# Reading the interface of an azurin minibinder

Target, azurin from Pseudomonadota: MFAKGILVAALMLGSSAVMAKTCDVELEANDAMSFNTKELKVDGDCTEAKLTLKHVGKMPKSAMGHNVVITKTDDFKKVAKAAGKVSAEDNYVPKDDARVLAHTKLIGGGESDTITIPLDKFEKGGDYTFFCSFPGHWSVMKGKFVFG

Starting minibinder: NHNQIIKKIFEKILKKSQKILKKIVKKVRPRLKDQDDKYIFEGGVEAIKFMQKQAKIYIDEATEDSLEVAHDVLVVIFDRIDKLPKN

Here is the predicted structure of the unmutated complex.
């Protein structure tokens, strides 16, 4: 009994606590229906990402609204299609959809939104896509979310 | 009324964008072979149709501010039409 407890304690001590690290990531969207980058990179040492989306245009949310939705790349097209059936009041994000790993609010010109993404759901080197789920924007407003 | 003149002009421009989109879809959709090309094309068509619907709402409201938004939406509609795959 003590021998098993000692081995467990030694493994616990040898597995030093992971230091919390919040990494900032910024993304801009505009009235030209585009993001300012095709890649959001978060270092593999990060435990969470603080993502800020800024809409640097002037058009209203109803006409040129933008958000960021993050999924596994294999889920991207299916989630984007499902999002087209969701209301603007629900940010064009399917409710209670496990394929949605993180999302911002839908914002209009001059607005911004910041979210904190726990990275424990992500695998280092995994294949993830970020996109805008506003109807049709996903065809051009997309890129890679890189962890690690 | 100045806004009513602008409204009628924007209605004509919107209808032209709809006719152009229908012609492009008719010509291009049957020719798409690659799944990624189909995805990009259909998403682009969806975005344009949604913006056309939103532009109509702002045109119908016909206030100075709503017509300014309608103008900006119409500019984006034609830009995205030009960027659709055509071959």
């Amino acid at each position: 009994m003590f021998a098993k407890g000692i081995l467990v304690a030694a493994l616990m001590l040898g597995s030093s606590a992971v230091m919390a690290k919040t990494c900032d990531v910024e993304l801009e969207a505009n009235d030209a229906m585009s993001f300012n980058t095709k890649e959001l990179k978060v270092d593999g040492d990060c435990t969470e990402a603080k993502l800020t989306l800024k809409h640097v245009g002037k058009m209203p949310k109803s006409a040129m609204g933008h958000n960021v939705v993050i999924t596994k790349t294999d889920d991207f097209k299916k989630v984007a299609k499902a999002a087209g059936k969701v209301s603007a009041e629900d940010n064009y994000v399917p409710k209670d959809d496990a394929r949605v790993l993180a999302h911002t609010k839908l914002i209009g010109g001059g607005e911004s939104d910041t979210i904190t993404i726990p990275l424990d759901k992500f695998e280092k080197g995994g294949d993830y896509t970020f996109f805008c789920s506003f109807p049709g924007h996903w065809s051009v407003m997309k890129g890679k979310f890189v962890f690690g | 009324n100045h806004n009513q003149i602008i409204k009628k002009i924007f209605e004509k421009i919107l209808k032209k964008s709809q006719k152009i989109l229908k012609k492009i879809v008719k010509k291009v959709r049957p020719r798409l072979k690659d799944q990624d090309d189909k995805y990009i094309f259909e998403g682009g068509v969806e975005a344009i149709k949604f913006m056309q619907k939103q532009a109509k709402i702002y045109i119908d409201e016909a206030t100075e501010d709503s017509l300014e938004v309608a103008h900006d939406v119409l500019v984006v509609i034609f830009d995205r039409i030009d960027k659709l795959p055509k071959n």

All structures and binding outcomes here are computed predictions, and none has been measured.

## The middle of helix 2

What happens with E to N at position 46 of the binder, where the glutamate rests against azurin's P135 and G136? In silico, the mutant underperforms the parent, meaning the best design so far. It has no reliable predicted pose, but asparagine may be too short to cover this loop.

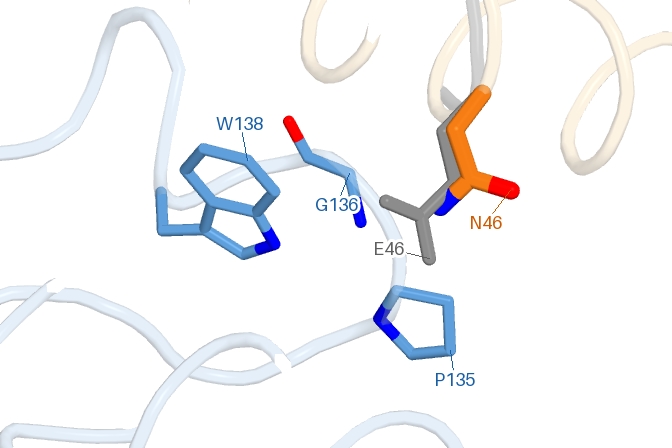
E to N at position 46 near azurin's P135, G136 and W138, with the old side chain gray, the new one orange and target residues blue. These views use one predicted model apiece and draw its polar contacts as dashes; only those that persist from model to model count as bonds in the text.

The binder's F50 lies against azurin's F134 and P135, so how does F to L at position 50 fare? It underperforms, and its placement is uncertain. Leucine is still hydrophobic, which suggests that the ring's size or flat face matters beside phenylalanine and proline.

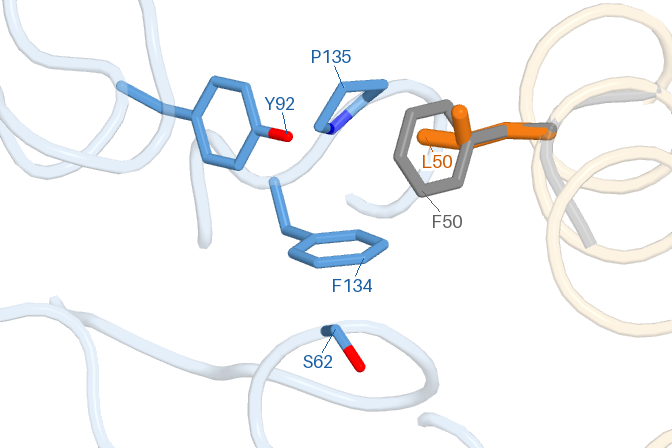
F to L at position 50, laid onto the parent's pose, with azurin's S62, Y92, F134 and P135.

## Charged side chains on helix 3

What follows from D to V at position 72, where the aspartate forms a salt bridge with azurin's K58 and touches its M59? The mutant performs about like the parent, so D72 stays. Valine loses the bridge but keeps the methionine contact, suggesting that the charge pair adds little or that packing compensates.

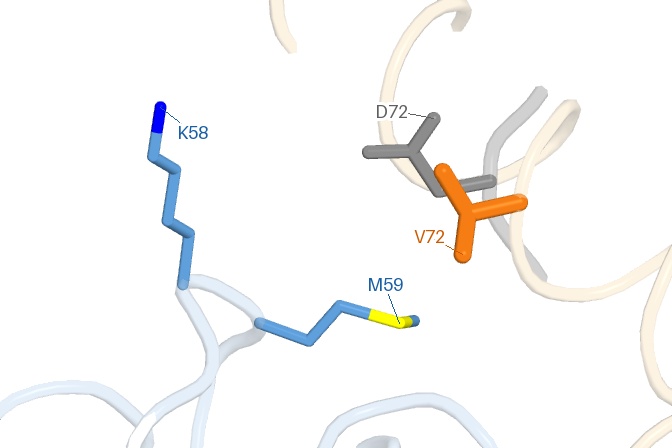
D to V at position 72, beside azurin's K58 and M59.

The binder's R80 leans on azurin's M33; what does R to H at position 80 do? This mutant underperforms in silico. No dependable pose emerges, though histidine plausibly lacks the reach of arginine.

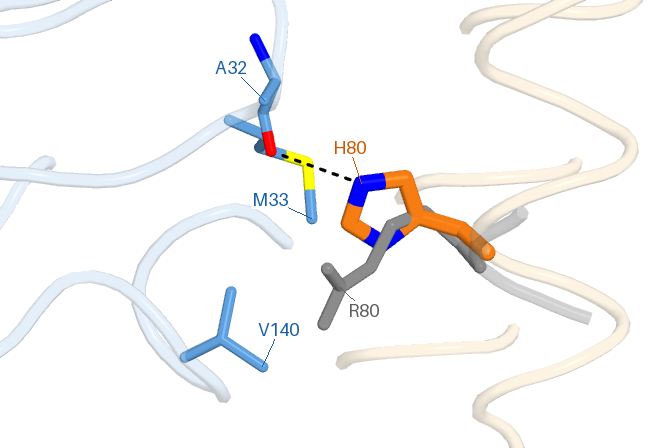
R to H at position 80, with azurin's A32, M33 and V140.

## Across the face of helices 2 and 3

How does the design respond to G to L at position 43, where glycine only grazes azurin's G136, W138 and S139? The parent outperforms the mutant, which cannot be placed with confidence. Glycine may let helix 2 approach more closely than a side chain would allow.

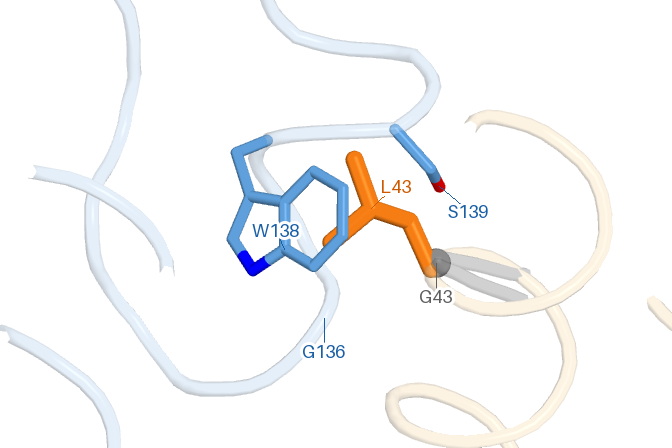
G to L at position 43, laid onto the parent's pose, with azurin's G136, W138 and S139.

What about V to R at position 76, whose valine sits against azurin's M64? The substitution underperforms and leaves the pose unresolved. A long, charged side chain probably fits poorly against this nonpolar methionine.

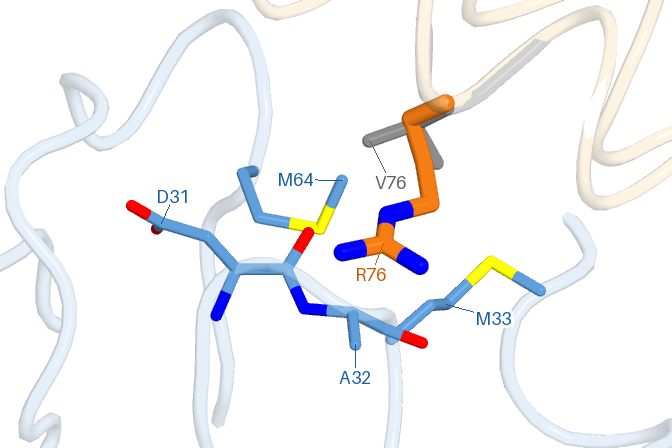
V to R at position 76, laid onto the parent's pose, with azurin's D31, A32, M33 and M64.

The binder's E68 has no consistent partner on azurin, so what comes of E to D at position 68? Performance in silico is essentially unchanged, and E68 remains. Aspartate just brushes azurin's K58, and keeping the charge at a peripheral site probably disturbs little.

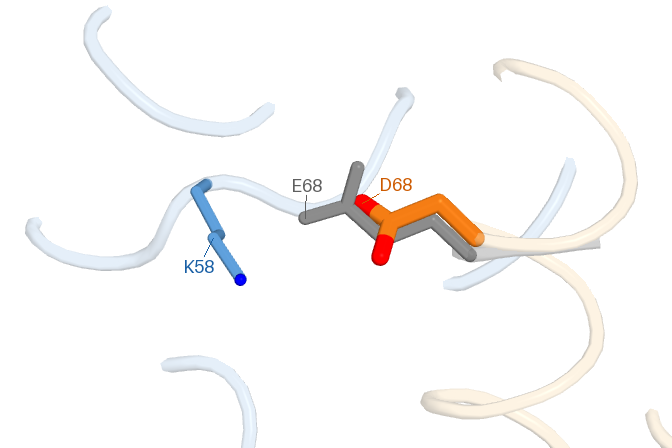
E to D at position 68, near azurin's K58.

Back at the glutamate that covers azurin's P135 and G136, how does E to Y at position 46 compare? It underperforms, with no trustworthy pose to explain why. Since both a smaller and a larger neutral residue fall short, glutamate's charge or flexible shape may be what counts.

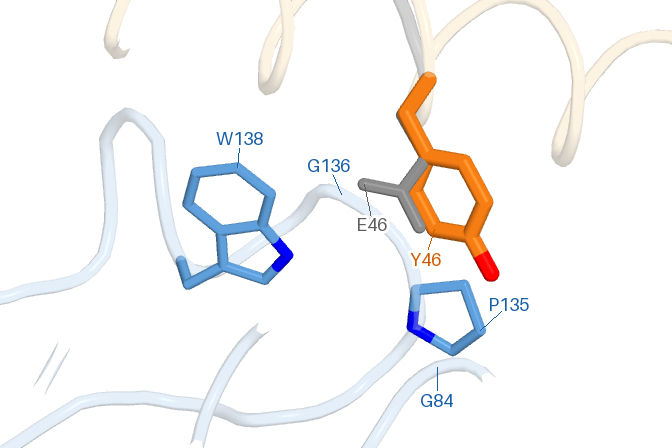
E to Y at position 46, laid onto the parent's pose, with azurin's G84, P135, G136 and W138.

## Around azurin's M59 and S139

On helix 3, V73 touches azurin's M59; what is the effect of V to L at position 73? The mutant outperforms in silico and becomes the parent. Leucine keeps that contact and also reaches azurin's A63, although the binder's V76 loses touch with azurin's M64. The extra carbon probably fills this nonpolar patch better.

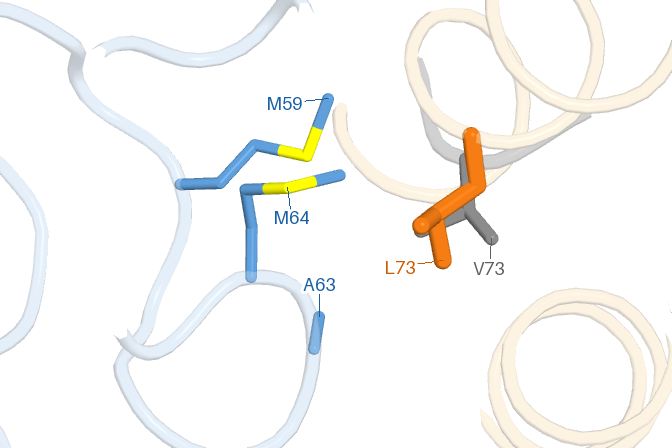
V to L at position 73, with azurin's M59, A63 and M64.

In this parent, G44 on helix 2 only skims azurin's S139. What does G to K at position 44 bring? It outperforms by a wide margin and is carried forward alongside L73. K44 hydrogen-bonds through its backbone to azurin's S139, as glycine does in the starting design, and lies against the target's V140. Added packing and a steadier helix may matter more here than the charge.

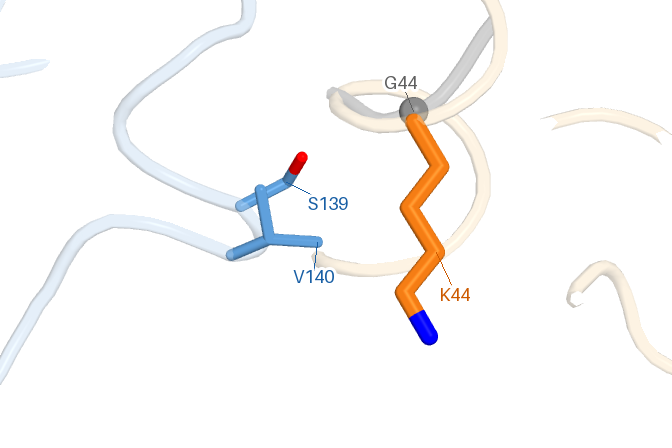
G to K at position 44, beside azurin's S139 and V140.

With leucine now contacting azurin's M59 and A63, where does L to F at position 73 lead? The mutant underperforms severely, and no convincing pose is predicted. A space that accommodates leucine may be too tight for a rigid ring.

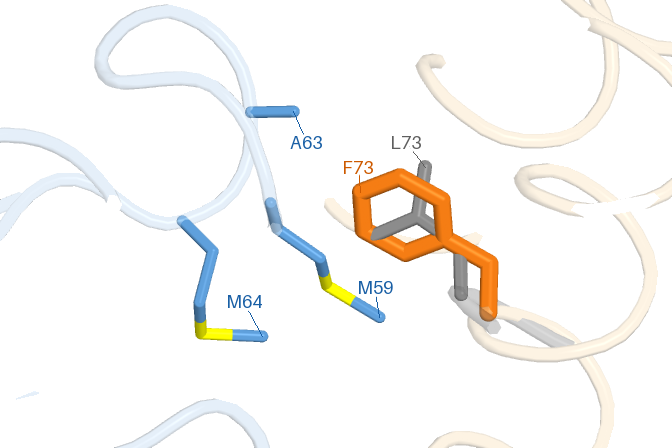
L to F at position 73, with azurin's M59, A63 and M64.

The current parent's V76 touches azurin's A32 and M64, so how does V to L at position 76 turn out? It underperforms in silico. Of those partners, leucine retains only A32, and the binder's R80 loses its hydrogen bond to the backbone of azurin's M33. The longer side chain may nudge helix 3 out of position.

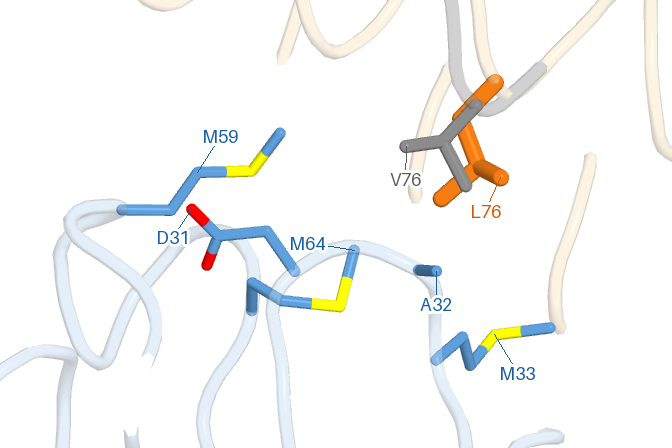
V to L at position 76, with azurin's D31, A32, M33, M59 and M64.

## Opposite azurin's G136 to S139

What results from G to D at position 43, given glycine's faint contact with azurin's G136, W138 and S139? The parent far outperforms this mutant. Aspartate presses against all three and hydrogen-bonds to W138 and S139, including their backbones. However, the binder's Y39 loses its packing and hydrogen bond with azurin's K77, and its K44 loses the backbone bond to the target's S139. The local gains seem to come from displacing the helix.

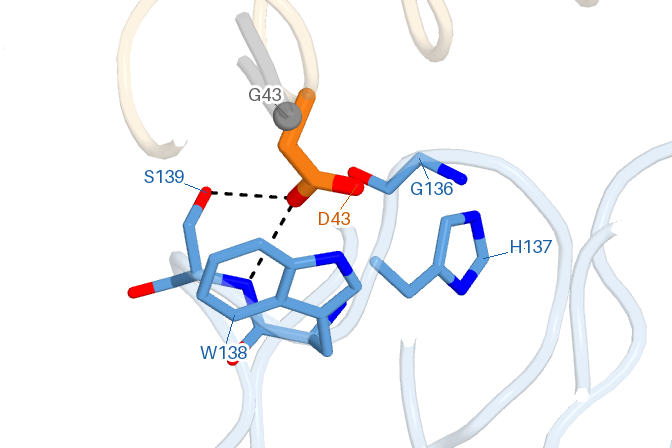
G to D at position 43, with azurin's G136, H137, W138 and S139.

And G to Q at position 43, which puts a neutral polar residue in place of that lightly touching glycine? This also underperforms heavily. Glutamine meets azurin's W138, but the same hydrogen bonds from the binder's Y39 and K44 disappear, as does K44's contact with azurin's V140. With leucine, aspartate and glutamine all disfavored, lack of room is the likeliest cause.

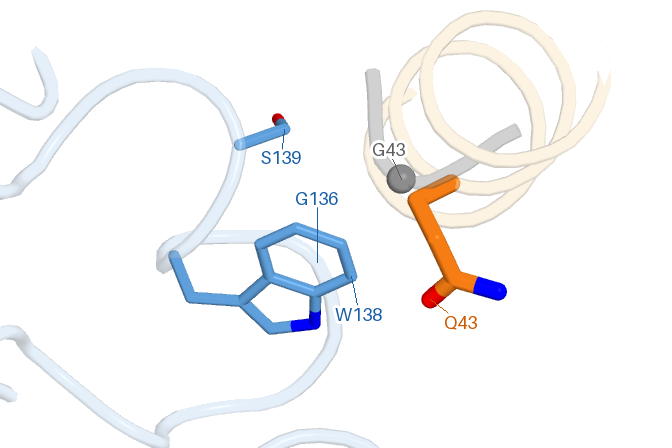
G to Q at position 43, with azurin's G136, W138 and S139.

## Azurin's methionine patch

How does L to M at position 73 affect the spot where leucine meets azurin's M59 and A63? The mutant underperforms in silico. Methionine keeps only the alanine contact, though the binder's Q54 gains a hydrogen bond to the backbone of azurin's S62. Leucine's branched tip appears better shaped to span both partners.

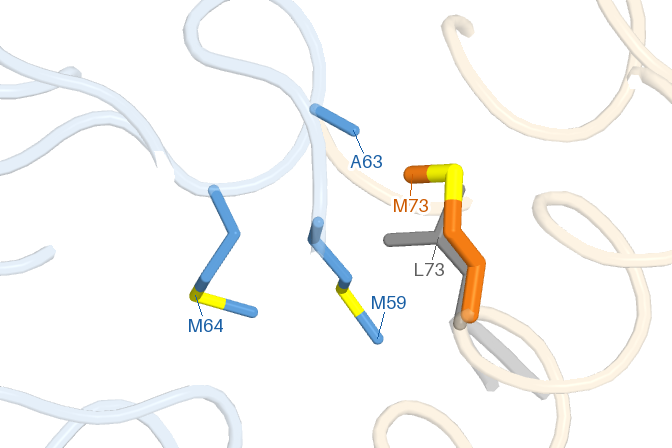
L to M at position 73, with azurin's M59, A63 and M64.

The parent's R80 rests on azurin's M33 and hydrogen-bonds to the target backbone at A32 and M33. What happens with R to E at position 80? It underperforms by a large margin. Glutamate still touches the methionine, but the hydrogen bonds vanish, probably because a carboxylate cannot donate them to backbone carbonyls as arginine can.

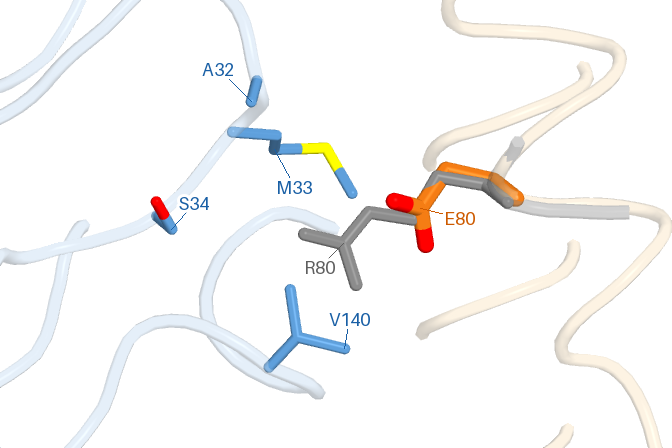
R to E at position 80, with azurin's A32, M33, S34 and V140.

What of A to Y at position 47, where the helix 2 alanine contacts azurin's M33 and G136? In silico, the mutant greatly underperforms. Its pose is unsettled, but tyrosine is presumably too bulky to sit between these target loops.

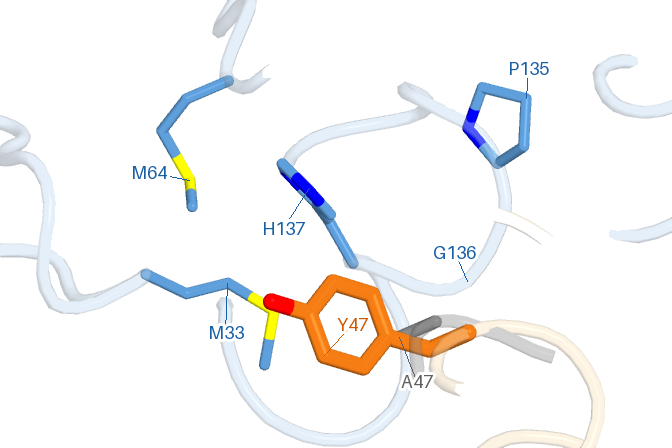
A to Y at position 47, with azurin's M33, M64, P135, G136 and H137.

## Beside azurin's K77

On helix 2, Y39 lies against azurin's K77 and W138 and hydrogen-bonds to that lysine's backbone. How does Y to D at position 39 fare? It outperforms the parent in silico and is kept. Aspartate gives up the tryptophan contact and the backbone bond, but still touches azurin's K77 and forms salt bridges with both it and the target's K81. The binder's Q54 also gains a hydrogen bond to the backbone of azurin's S62. These neighboring lysines likely favor a negative charge over an aromatic ring.

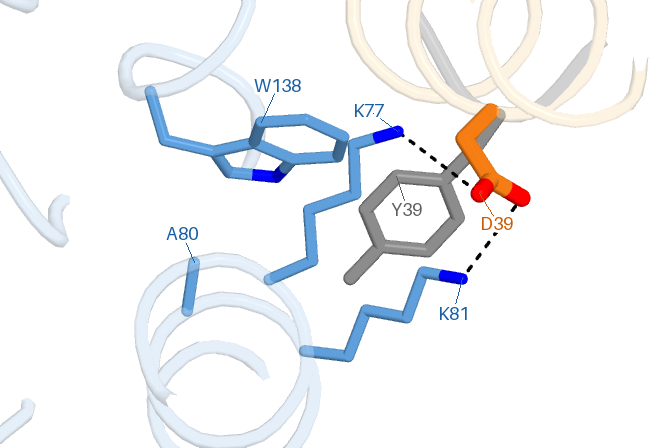
Y to D at position 39, with azurin's K77, A80, K81 and W138.

## The whole interface

The best design combines V to L at position 73, G to K at position 44 and Y to D at position 39. It far outperforms the starting design in silico, and its interface is predicted with confidence.

Final sequence: NHNQIIKKIFEKILKKSQKILKKIVKKVRPRLKDQDDKDIFEGKVEAIKFMQKQAKIYIDEATEDSLEVAHDLLVVIFDRIDKLPKN

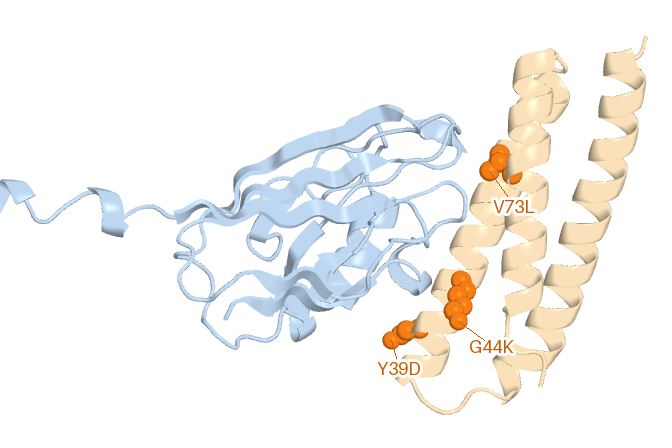
The final complex, with azurin pale blue, the binder pale orange and the side chains that differ from the start as orange spheres.

The predictions favor a binder that lays two helices across azurin's largely nonpolar loops with closely sized side chains. On helix 2, that means aromatic F50 against azurin's F134 and P135, E46 over its P135 and G136, and small A47 beside its M33. Position 43 does best as glycine, while neighboring position 44 prefers lysine, which reaches azurin's V140. On helix 3, L73 spans azurin's M59 and A63, compact V76 meets its M64, and R80 donates hydrogen bonds to its backbone at A32 and M33.

Acidic residues suit azurin's K77 and K81, with the binder's D39 pairing with both and its untested D36 with K77. The salt bridge from the binder's D72 appears dispensable. The predictions disfavor added bulk at binder positions 43, 47 and 76, phenylalanine or methionine at 73, leucine at 50, asparagine or tyrosine at 46, and histidine or glutamate at 80.